# Substitutions in a minibinder against adenylate cyclase type 10

The target, from Desmophyllum pertusum adenylate cyclase type 10: MSVHGFVKIVEFWLLKLHDDGKNKQNEHEVHKALKRLKDALHHHPLFDARRLHLLAYHNLLRGKKDKCKAKLRKCCSRSKRMGLWLEVEWANKNMKEWFNDEKESEESEKGYQGTSMFTLPKPTRD

The starting design, a 66-residue minibinder: MRLSRRAKRALADRFARVLRRLLEKQSGQSFNSPKSKRIRLRVAAQFVSANPDSLEELERMERSVQ

The predicted pose of the binder on its target:
Amino acid sequence: MSVHGFVKIVEFWLLKLHDDGKNKQNEHEVHKALKRLKDALHHHPLFDARRLHLLAYHNLLRGKKDKCKAKLRKCCSRSKRMGLWLEVEWANKNMKEWFNDEKESEESEKGYQGTSMFTLPKPTRD
Amino acid sequence: MRLSRRAKRALADRFARVLRRLLEKQSGQSFNSPKSKRIRLRVAAQFVSANPDSLEELERMERSVQ
């Protein structure tokens, strides 16, 4: 299975966790999917930025805002270093939407201005 | 390069089917419920939207589930 397949399975379970709310079975499936993704990335370091992005979202869904921000900043730093400008743009957009903070992203929009659409929905409450 | 809304939907439908097969192979349970289909389509739409090489990657994943 391609690395994209492992990534999209993680995304599926994270969105299911978001839609269902607090759910032990969905948390278990998210953990399993993340472990399988990490194992699949052993020889593919370029995809680790997306894994960090998804870890940030998982922490957001668990109410761990500080860990979410830390993982998201690490995702941005890793992506910039690797020239993954779409991931930088997506991470900045998600940071803004999740925390409603106009200054959490850079002072100006510095990056890609394409039609990227990787967004993850903010938790409904809390 | 712009894909039409119709072309993007067609790719997303194909990808949602691939994702269903991947999930079913991994767990042995069905992912064909209306809720699972909605989530698969959401993941698929973002993949098509966010990845300029989405057709090539879709074809690779389709081969991997055959």

The site centres on a helical stretch of the target running from His4 to Asp20, flanked by Met1, Arg36, Trp90 and a loop around Met117 and Thr119. The binder's first two helices lie against it, and the third reaches target His4. All structures and binding outcomes here are predicted by computer, not measured.

Each step changes binder residues in the best design so far and is compared with that design.

## Step 1: arginine 9 to alanine, methionine 61 to phenylalanine

If these substitutions go ahead, the starting design is predicted to remain the better binder. Position 9 has no lasting target contact in either form. Phe61, in the third helix, rests on target Gly5, which methionine only grazes. The contacts do not explain the decline.

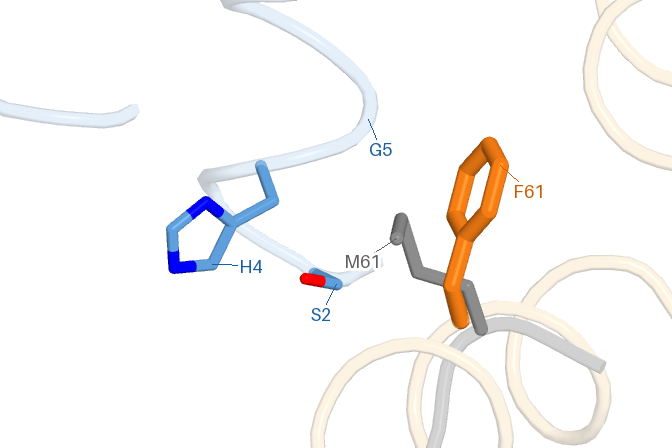
Methionine 61 to phenylalanine near target Ser2, His4 and Gly5, with old side chains gray, new ones orange and target residues blue. Only one of the repeated predictions is pictured each time, with dashes for its possible hydrogen bonds; the text follows the consensus of the predictions, so the two can differ.

## Step 2: serine 36 to aspartate, arginine 40 to alanine

With this pair, the binder is predicted to bind more avidly. Both second-helix positions still lie against target Phe12, and Asp36 adds a salt bridge to target Lys16. Pairing opposite charges may help, as may removing a bulky arginine beside the ring. Both substitutions are carried forward.

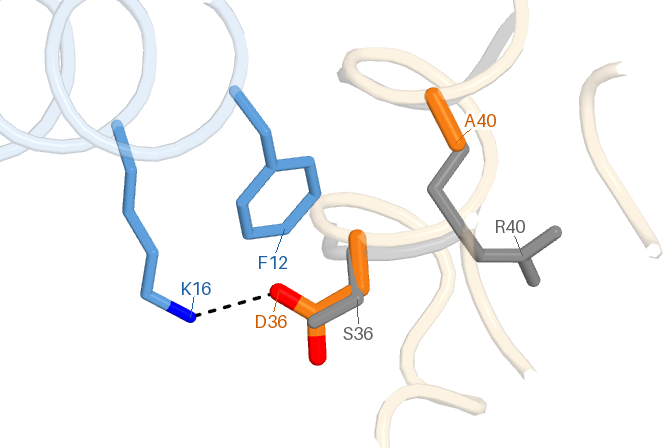
Serine 36 to aspartate and arginine 40 to alanine, with target Phe12 and Lys16.

## Step 3: phenylalanine 31 to tyrosine, lysine 35 to histidine, serine 49 to valine, methionine 61 to histidine

These substitutions are expected to weaken the complex. Tyr31 keeps the loop's aromatic contacts, and His61 gains hydrogen bonds to the target backbone. However, His35 trades a salt bridge with target Asp20 for a hydrogen bond to Asp19, and Val49 leaves target Met117. The losses may outweigh the gains, and the step 2 design stays.

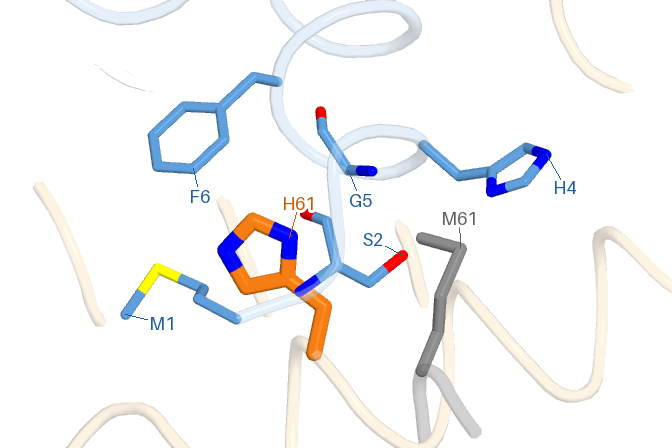
Methionine 61 to histidine, with target Ser2, Gly5 and Phe6.

## Step 4: leucine 22 to tyrosine, lysine 35 to tyrosine, alanine 40 to aspartate, serine 64 to aspartate

If these are made, the best design so far is predicted to bind far better than the variant, which cannot be placed reliably on the target. Tyr35 cannot form lysine's salt bridge, and Asp40 would put a charge against target Phe12, but either explanation is conjecture.

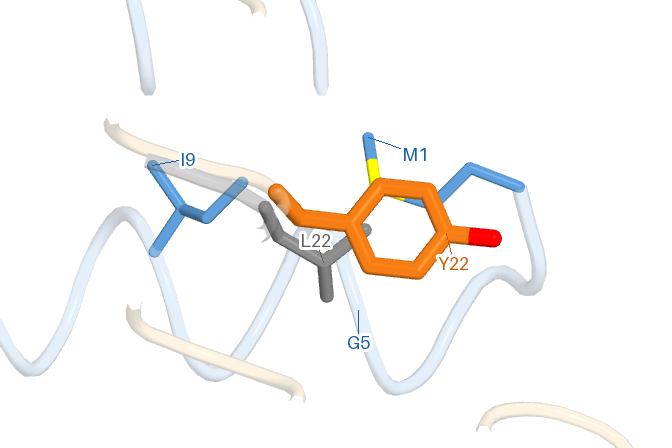
Leucine 22 to tyrosine, laid onto the earlier design's pose, with target Met1, Gly5 and Ile9.

## Step 5: phenylalanine 15 to tyrosine, leucine 19 to methionine, lysine 35 to glutamine, alanine 50 to arginine

With these, the modelled binder may well bind less avidly. Tyr15 still lies on target Lys8, Met19 shifts from target Ile9 to Phe12, and Gln35 hydrogen-bonds to target Asp20. The new arginine touches more of the target but approaches its Lys8 and Arg50, so repulsion is a plausible cost.

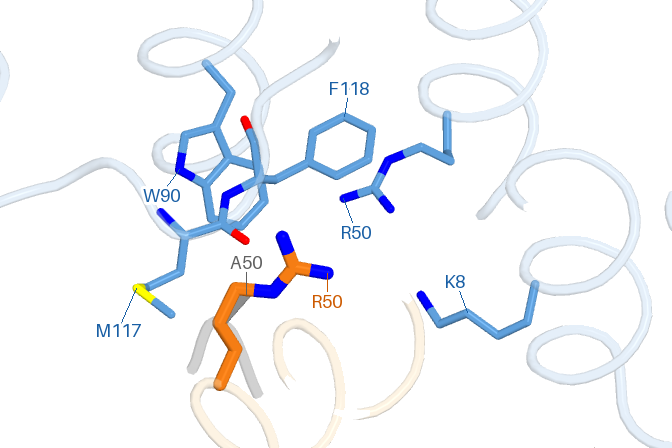
Alanine 50 to arginine, with target Lys8, Arg50, Trp90 and Phe118.

## Step 6: isoleucine 39 to asparagine, arginine 42 to alanine, asparagine 51 to glycine, glutamate 57 to phenylalanine

This set is expected to weaken the complex greatly. Ile39 rests on target Phe12, Leu15 and Lys16; polar Asn39 loses Lys16, though it hydrogen-bonds to target Asp19. Ala42 gives up most of arginine's contact with target Leu15 and Pro121. Positions 51 and 57 change little, so poorer cover of the target helix seems the likelier cause.

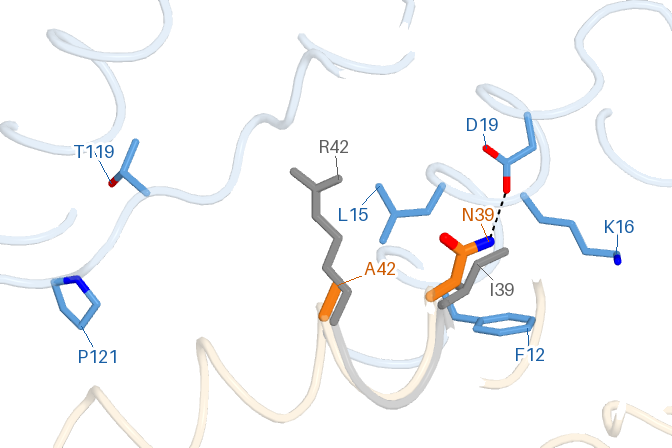
Isoleucine 39 to asparagine and arginine 42 to alanine, with target Phe12, Leu15, Asp19 and Pro121.

## Step 7: leucine 22 to tyrosine, leucine 23 to methionine, glutamine 26 to tryptophan, arginine 42 to tyrosine

If these go ahead, the best design so far is predicted to remain much the better binder. Tyr22 and Met23 preserve their first-helix contacts, but Trp26 abandons glutamine's hydrogen bond to target Arg36. Tyr42 exchanges target Pro121 for a hydrogen bond to the Thr119 backbone, and binder Lys35 loses its salt bridge. The added rings apparently cannot compensate.

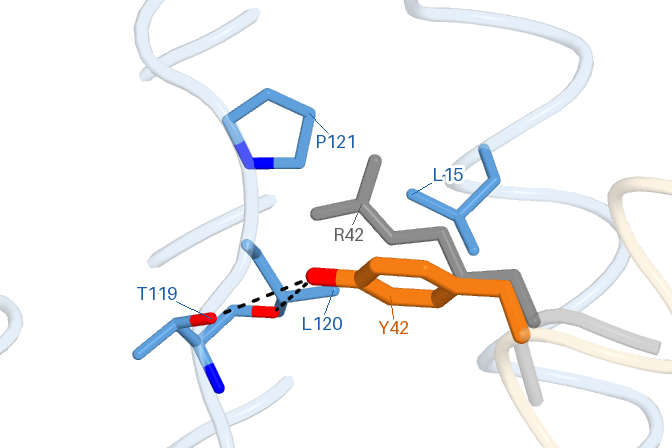
Arginine 42 to tyrosine, with target Leu15, Thr119 and Pro121.

## Step 8: leucine 23 to methionine, glutamine 29 to arginine, valine 43 to tyrosine, glutamine 46 to phenylalanine

With these, the binder is predicted to bind far less avidly. Positions 23 and 29 change little. Tyr43 and Phe46 both reach target Phe118, but glutamine's hydrogen bonds to target Thr119 vanish, as does binder Gln26's hold on target Arg36. Two large rings one turn apart may crowd the interface.

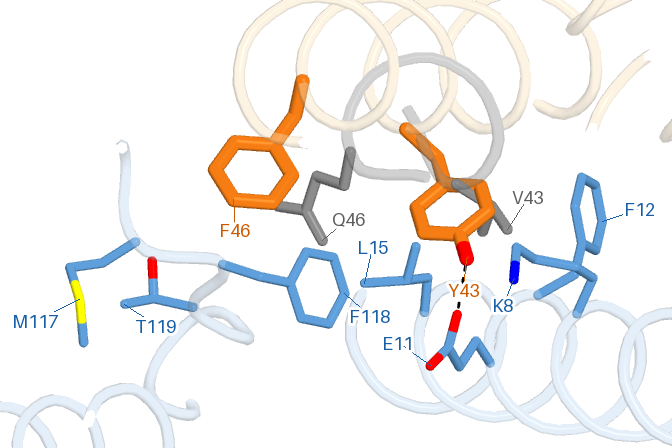
Valine 43 to tyrosine and glutamine 46 to phenylalanine, with target Glu11, Phe118 and Thr119.

## Step 9: phenylalanine 47 to histidine, methionine 61 to phenylalanine

This pair is expected to weaken the complex. His47, in the second helix, hydrogen-bonds to target Lys8 but loses phenylalanine's contact with target His4. Phe61 touches target Gly5, as methionine does in the best design so far. Binder Gln46 also loses one hydrogen bond to target Thr119.

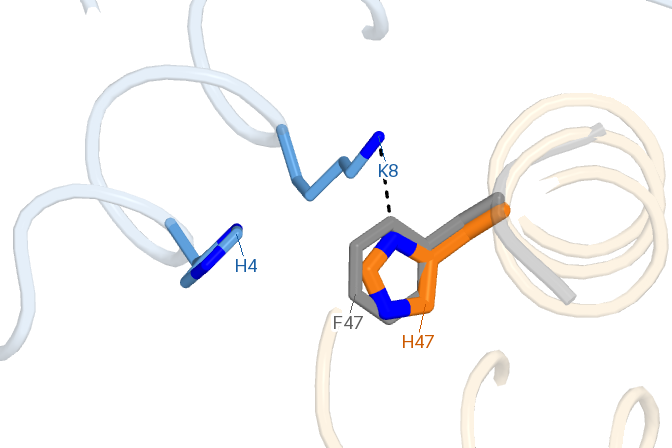
Phenylalanine 47 to histidine, with target His4 and Lys8.

## Step 10: lysine 35 to glutamine, phenylalanine 47 to histidine

If these are made, the variant is predicted to roughly match the best design so far, which stays. Gln35 replaces the salt bridge to target Asp20 with a hydrogen bond, and His47 now touches both target His4 and Lys8. This hints that Phe61 is the liability in step 9, although Gln35 could be masking a cost of His47.

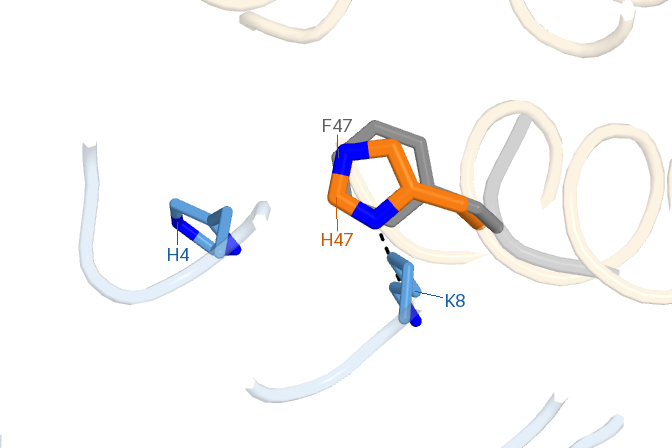
Phenylalanine 47 to histidine, beside target His4 and Lys8.

## Step 11: glutamine 29 to serine, glutamine 46 to arginine

With this pair, the modelled binder may well bind less avidly. Loop position 29 has little contact to lose. Arg46 forms a salt bridge with target Glu11 but surrenders both hydrogen bonds to target Thr119, suggesting that holding the target loop is worth more.

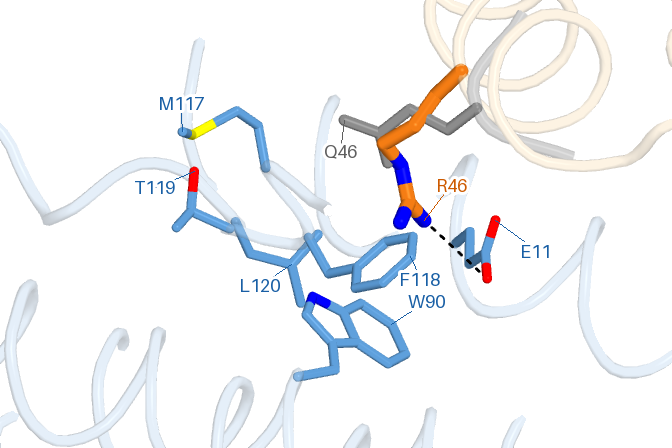
Glutamine 46 to arginine, with target Glu11 and Thr119.

## Step 12: valine 43 to glutamine, alanine 50 to phenylalanine

These substitutions are expected to weaken the complex. Gln43 hydrogen-bonds to target Glu11 but leaves Lys8, while Phe50 adds target Phe118 to the Trp90 contact. Binder Lys35, Ala40 and Arg42 each lose a contact, perhaps because the larger side chains displace their helix.

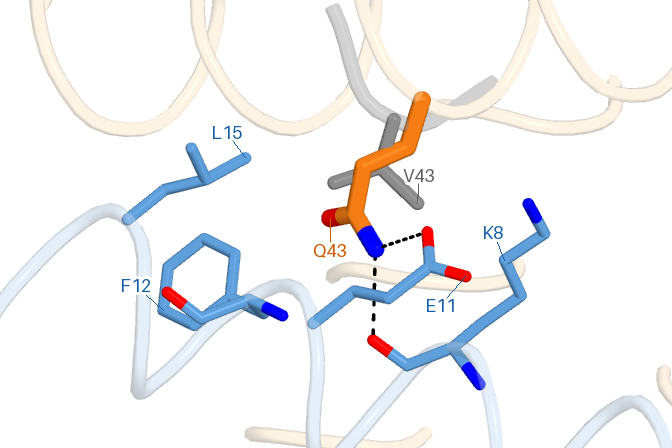
Valine 43 to glutamine, with target Lys8, Glu11 and Leu15.

## Step 13: arginine 2 to proline, lysine 35 to arginine, glutamate 57 to histidine, methionine 61 to phenylalanine

If these go ahead, the best design so far is predicted to remain the better binder. Pro2 has no lasting target contact, Arg35 keeps the bridge to target Asp20, and His57 and Phe61 stay on target His4 and Gly5. The contacts explain little, though Phe61 again accompanies a decline.

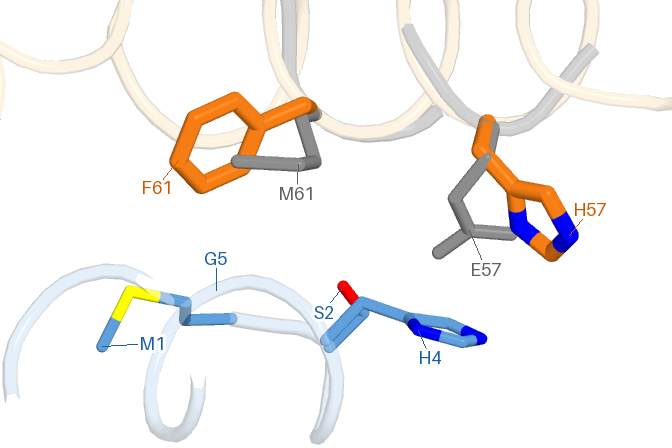
Methionine 61 to phenylalanine and glutamate 57 to histidine, with target His4 and Gly5.

## Step 14: glutamine 46 to glycine, alanine 50 to threonine, glutamate 57 to histidine, methionine 61 to phenylalanine

With these, the binder is predicted to bind less avidly. Thr50 adds target Met117 and Phe61 adds target His4, which His57 now only brushes. Gly46 loses the hydrogen bonds to target Thr119 and may also loosen its helix, since glycine is a poor helix former.

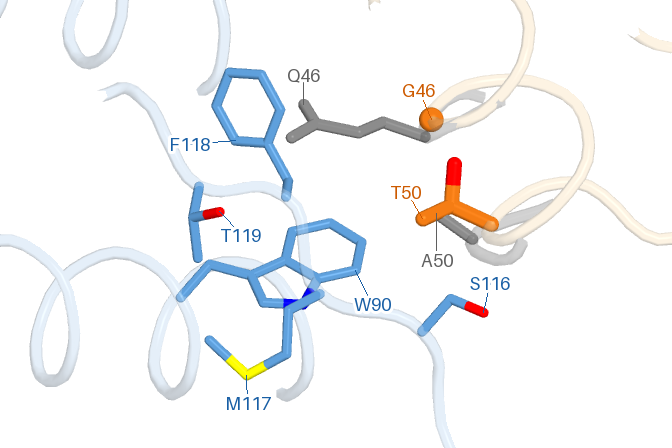
Alanine 50 to threonine and glutamine 46 to glycine, with target Trp90, Met117 and Thr119.

## Step 15: leucine 19 to isoleucine, glutamine 26 to arginine, isoleucine 39 to glutamine, serine 64 to proline

This set is expected to weaken the complex severely, and no dependable binding arrangement emerges. Arg26 would face the like charge of target Arg36, Gln39 would bring a polar group to target Phe12 and Leu15, and Pro64 could disrupt the third helix. Any of these might contribute.

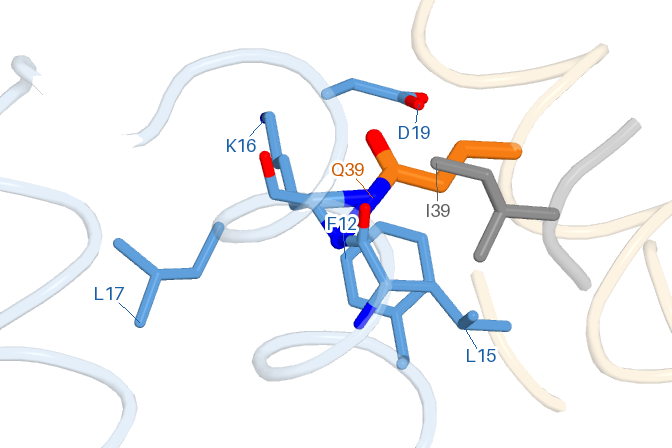
Isoleucine 39 to glutamine, with target Phe12, Leu15 and Lys16.

## Step 16: glutamine 26 to asparagine, glutamine 29 to lysine, arginine 42 to asparagine, valine 43 to alanine

If these are made, the best design so far is predicted to outperform the variant by a wide margin. Asn26 keeps the hydrogen bond to target Arg36, and Lys29 stays peripheral. Asn42 leaves target Leu15 and Pro121, while Ala43 leaves target Lys8 and Glu11. These shorter side chains probably leave the interface underfilled.

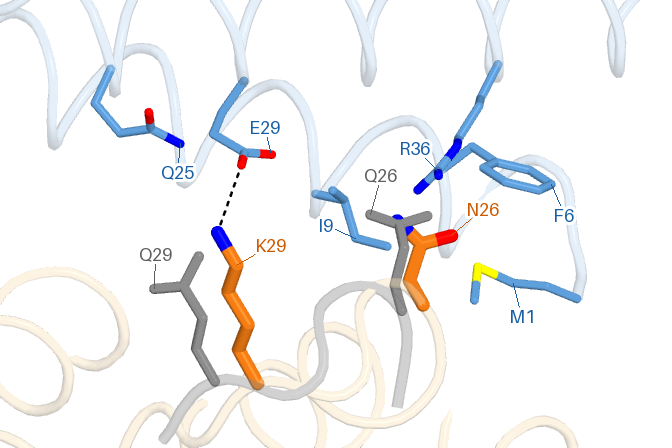
Glutamine 26 to asparagine and glutamine 29 to lysine, with target Gln25, Glu29 and Arg36.

## Step 17: glutamine 29 to arginine, lysine 35 to glutamine, alanine 50 to threonine, serine 64 to valine

With these, the modelled binder may well bind more avidly. Gln35 hydrogen-bonds to both target Lys16 and Asp20, as its amide can accept and donate. Thr50 spans target Trp90 and Met117, and neighbouring Asn51 gains a hydrogen bond to target His4. Arg29 and Val64 only skim the target. No substitution can take sole credit, and all four are carried forward.

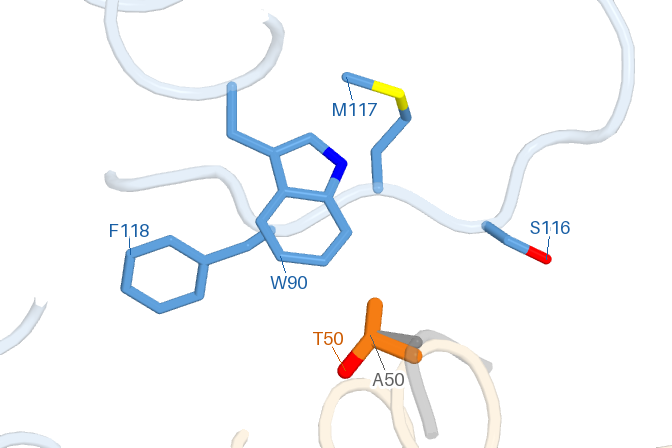
Alanine 50 to threonine, with target Trp90 and Met117.

## Step 18: leucine 23 to phenylalanine, phenylalanine 31 to leucine, aspartate 36 to serine, valine 64 to leucine

These substitutions are expected to weaken the complex. Leu31 keeps its contacts and Leu64 settles on target Met1, but Ser36 loses the salt bridge to target Lys16. Phe23 shifts from target Trp13 to Lys8, and binder Phe15, Leu19 and Gln26 each lose a contact, suggesting a disturbed first helix.

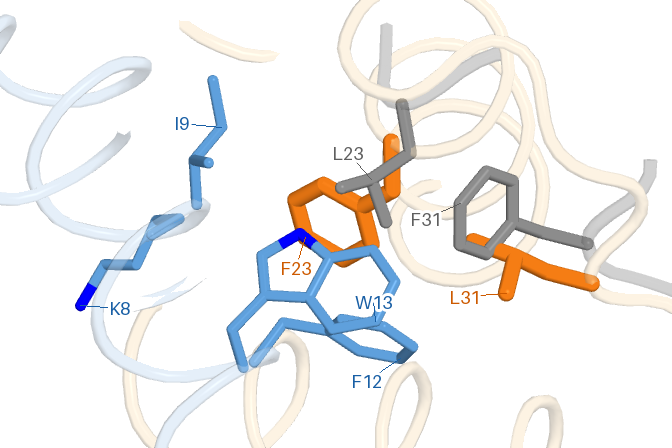
Leucine 23 to phenylalanine and phenylalanine 31 to leucine, with target Lys8, Ile9, Phe12 and Trp13.

## Step 19: leucine 22 to phenylalanine, phenylalanine 31 to glutamine, aspartate 36 to alanine, phenylalanine 47 to methionine

If these go ahead, the step 17 design is predicted to remain the better binder. Phe22 adds target Ile9 and Met47 preserves its contacts, but Gln31 leaves target Trp13 and Ala36 loses the bridge to target Lys16. Binder Phe15 and Leu19 also come away from the target. These losses plausibly explain the decline.

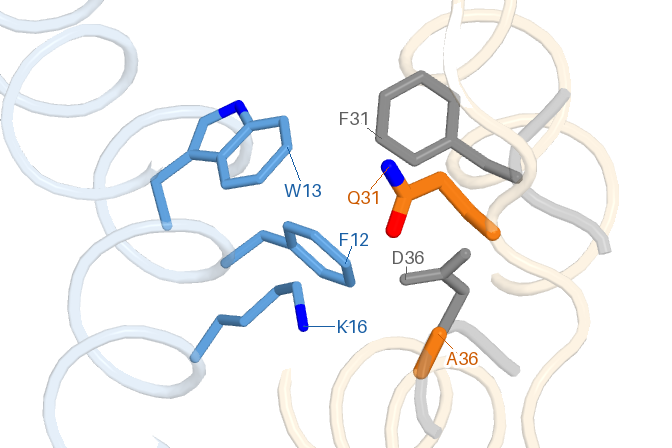
Phenylalanine 31 to glutamine and aspartate 36 to alanine, with target Phe12, Trp13 and Lys16.

## The resulting design

The best design overall, from step 17: MRLSRRAKRALADRFARVLRRLLEKQSGRSFNSPQDKRIALRVAAQFVSTNPDSLEELERMERVVQ

It carries Arg29, Gln35, Asp36, Ala40, Thr50 and Val64. Its interface is modelled with confidence, and it is predicted to bind better than the starting design.

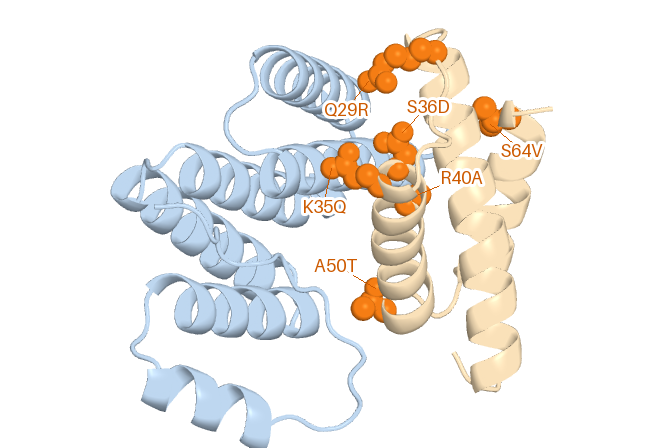
The final complex, with the target pale blue, the binder pale orange and side chains that differ from the start as orange spheres.

## What this target wants from a binder

Because substitutions come in groups, these preferences are inferences. The predictions favor hydrophobic cover of target Lys8, Ile9, Phe12, Trp13 and Leu15, supplied by binder Phe15, Leu19, Leu23, Phe31, Ile39 and a compact Val43. Position 47 seems to accept either phenylalanine or histidine.

Around this core, they favor matched polar partners on the binder: Asp36 for target Lys16, Gln35 for target Lys16 and Asp20, Gln26 for target Arg36, and Gln46 for the target Thr119 backbone. A long Arg42 reaches target Leu15 and Pro121, while small residues appear to suit binder positions 40 and 50.

The predictions argue against polar residues at binder position 39, bulky ones at 43 and 50, phenylalanine at 61, and replacing Arg42 or Gln46. Extra contacts often accompany weaker predicted binding when established ones are lost.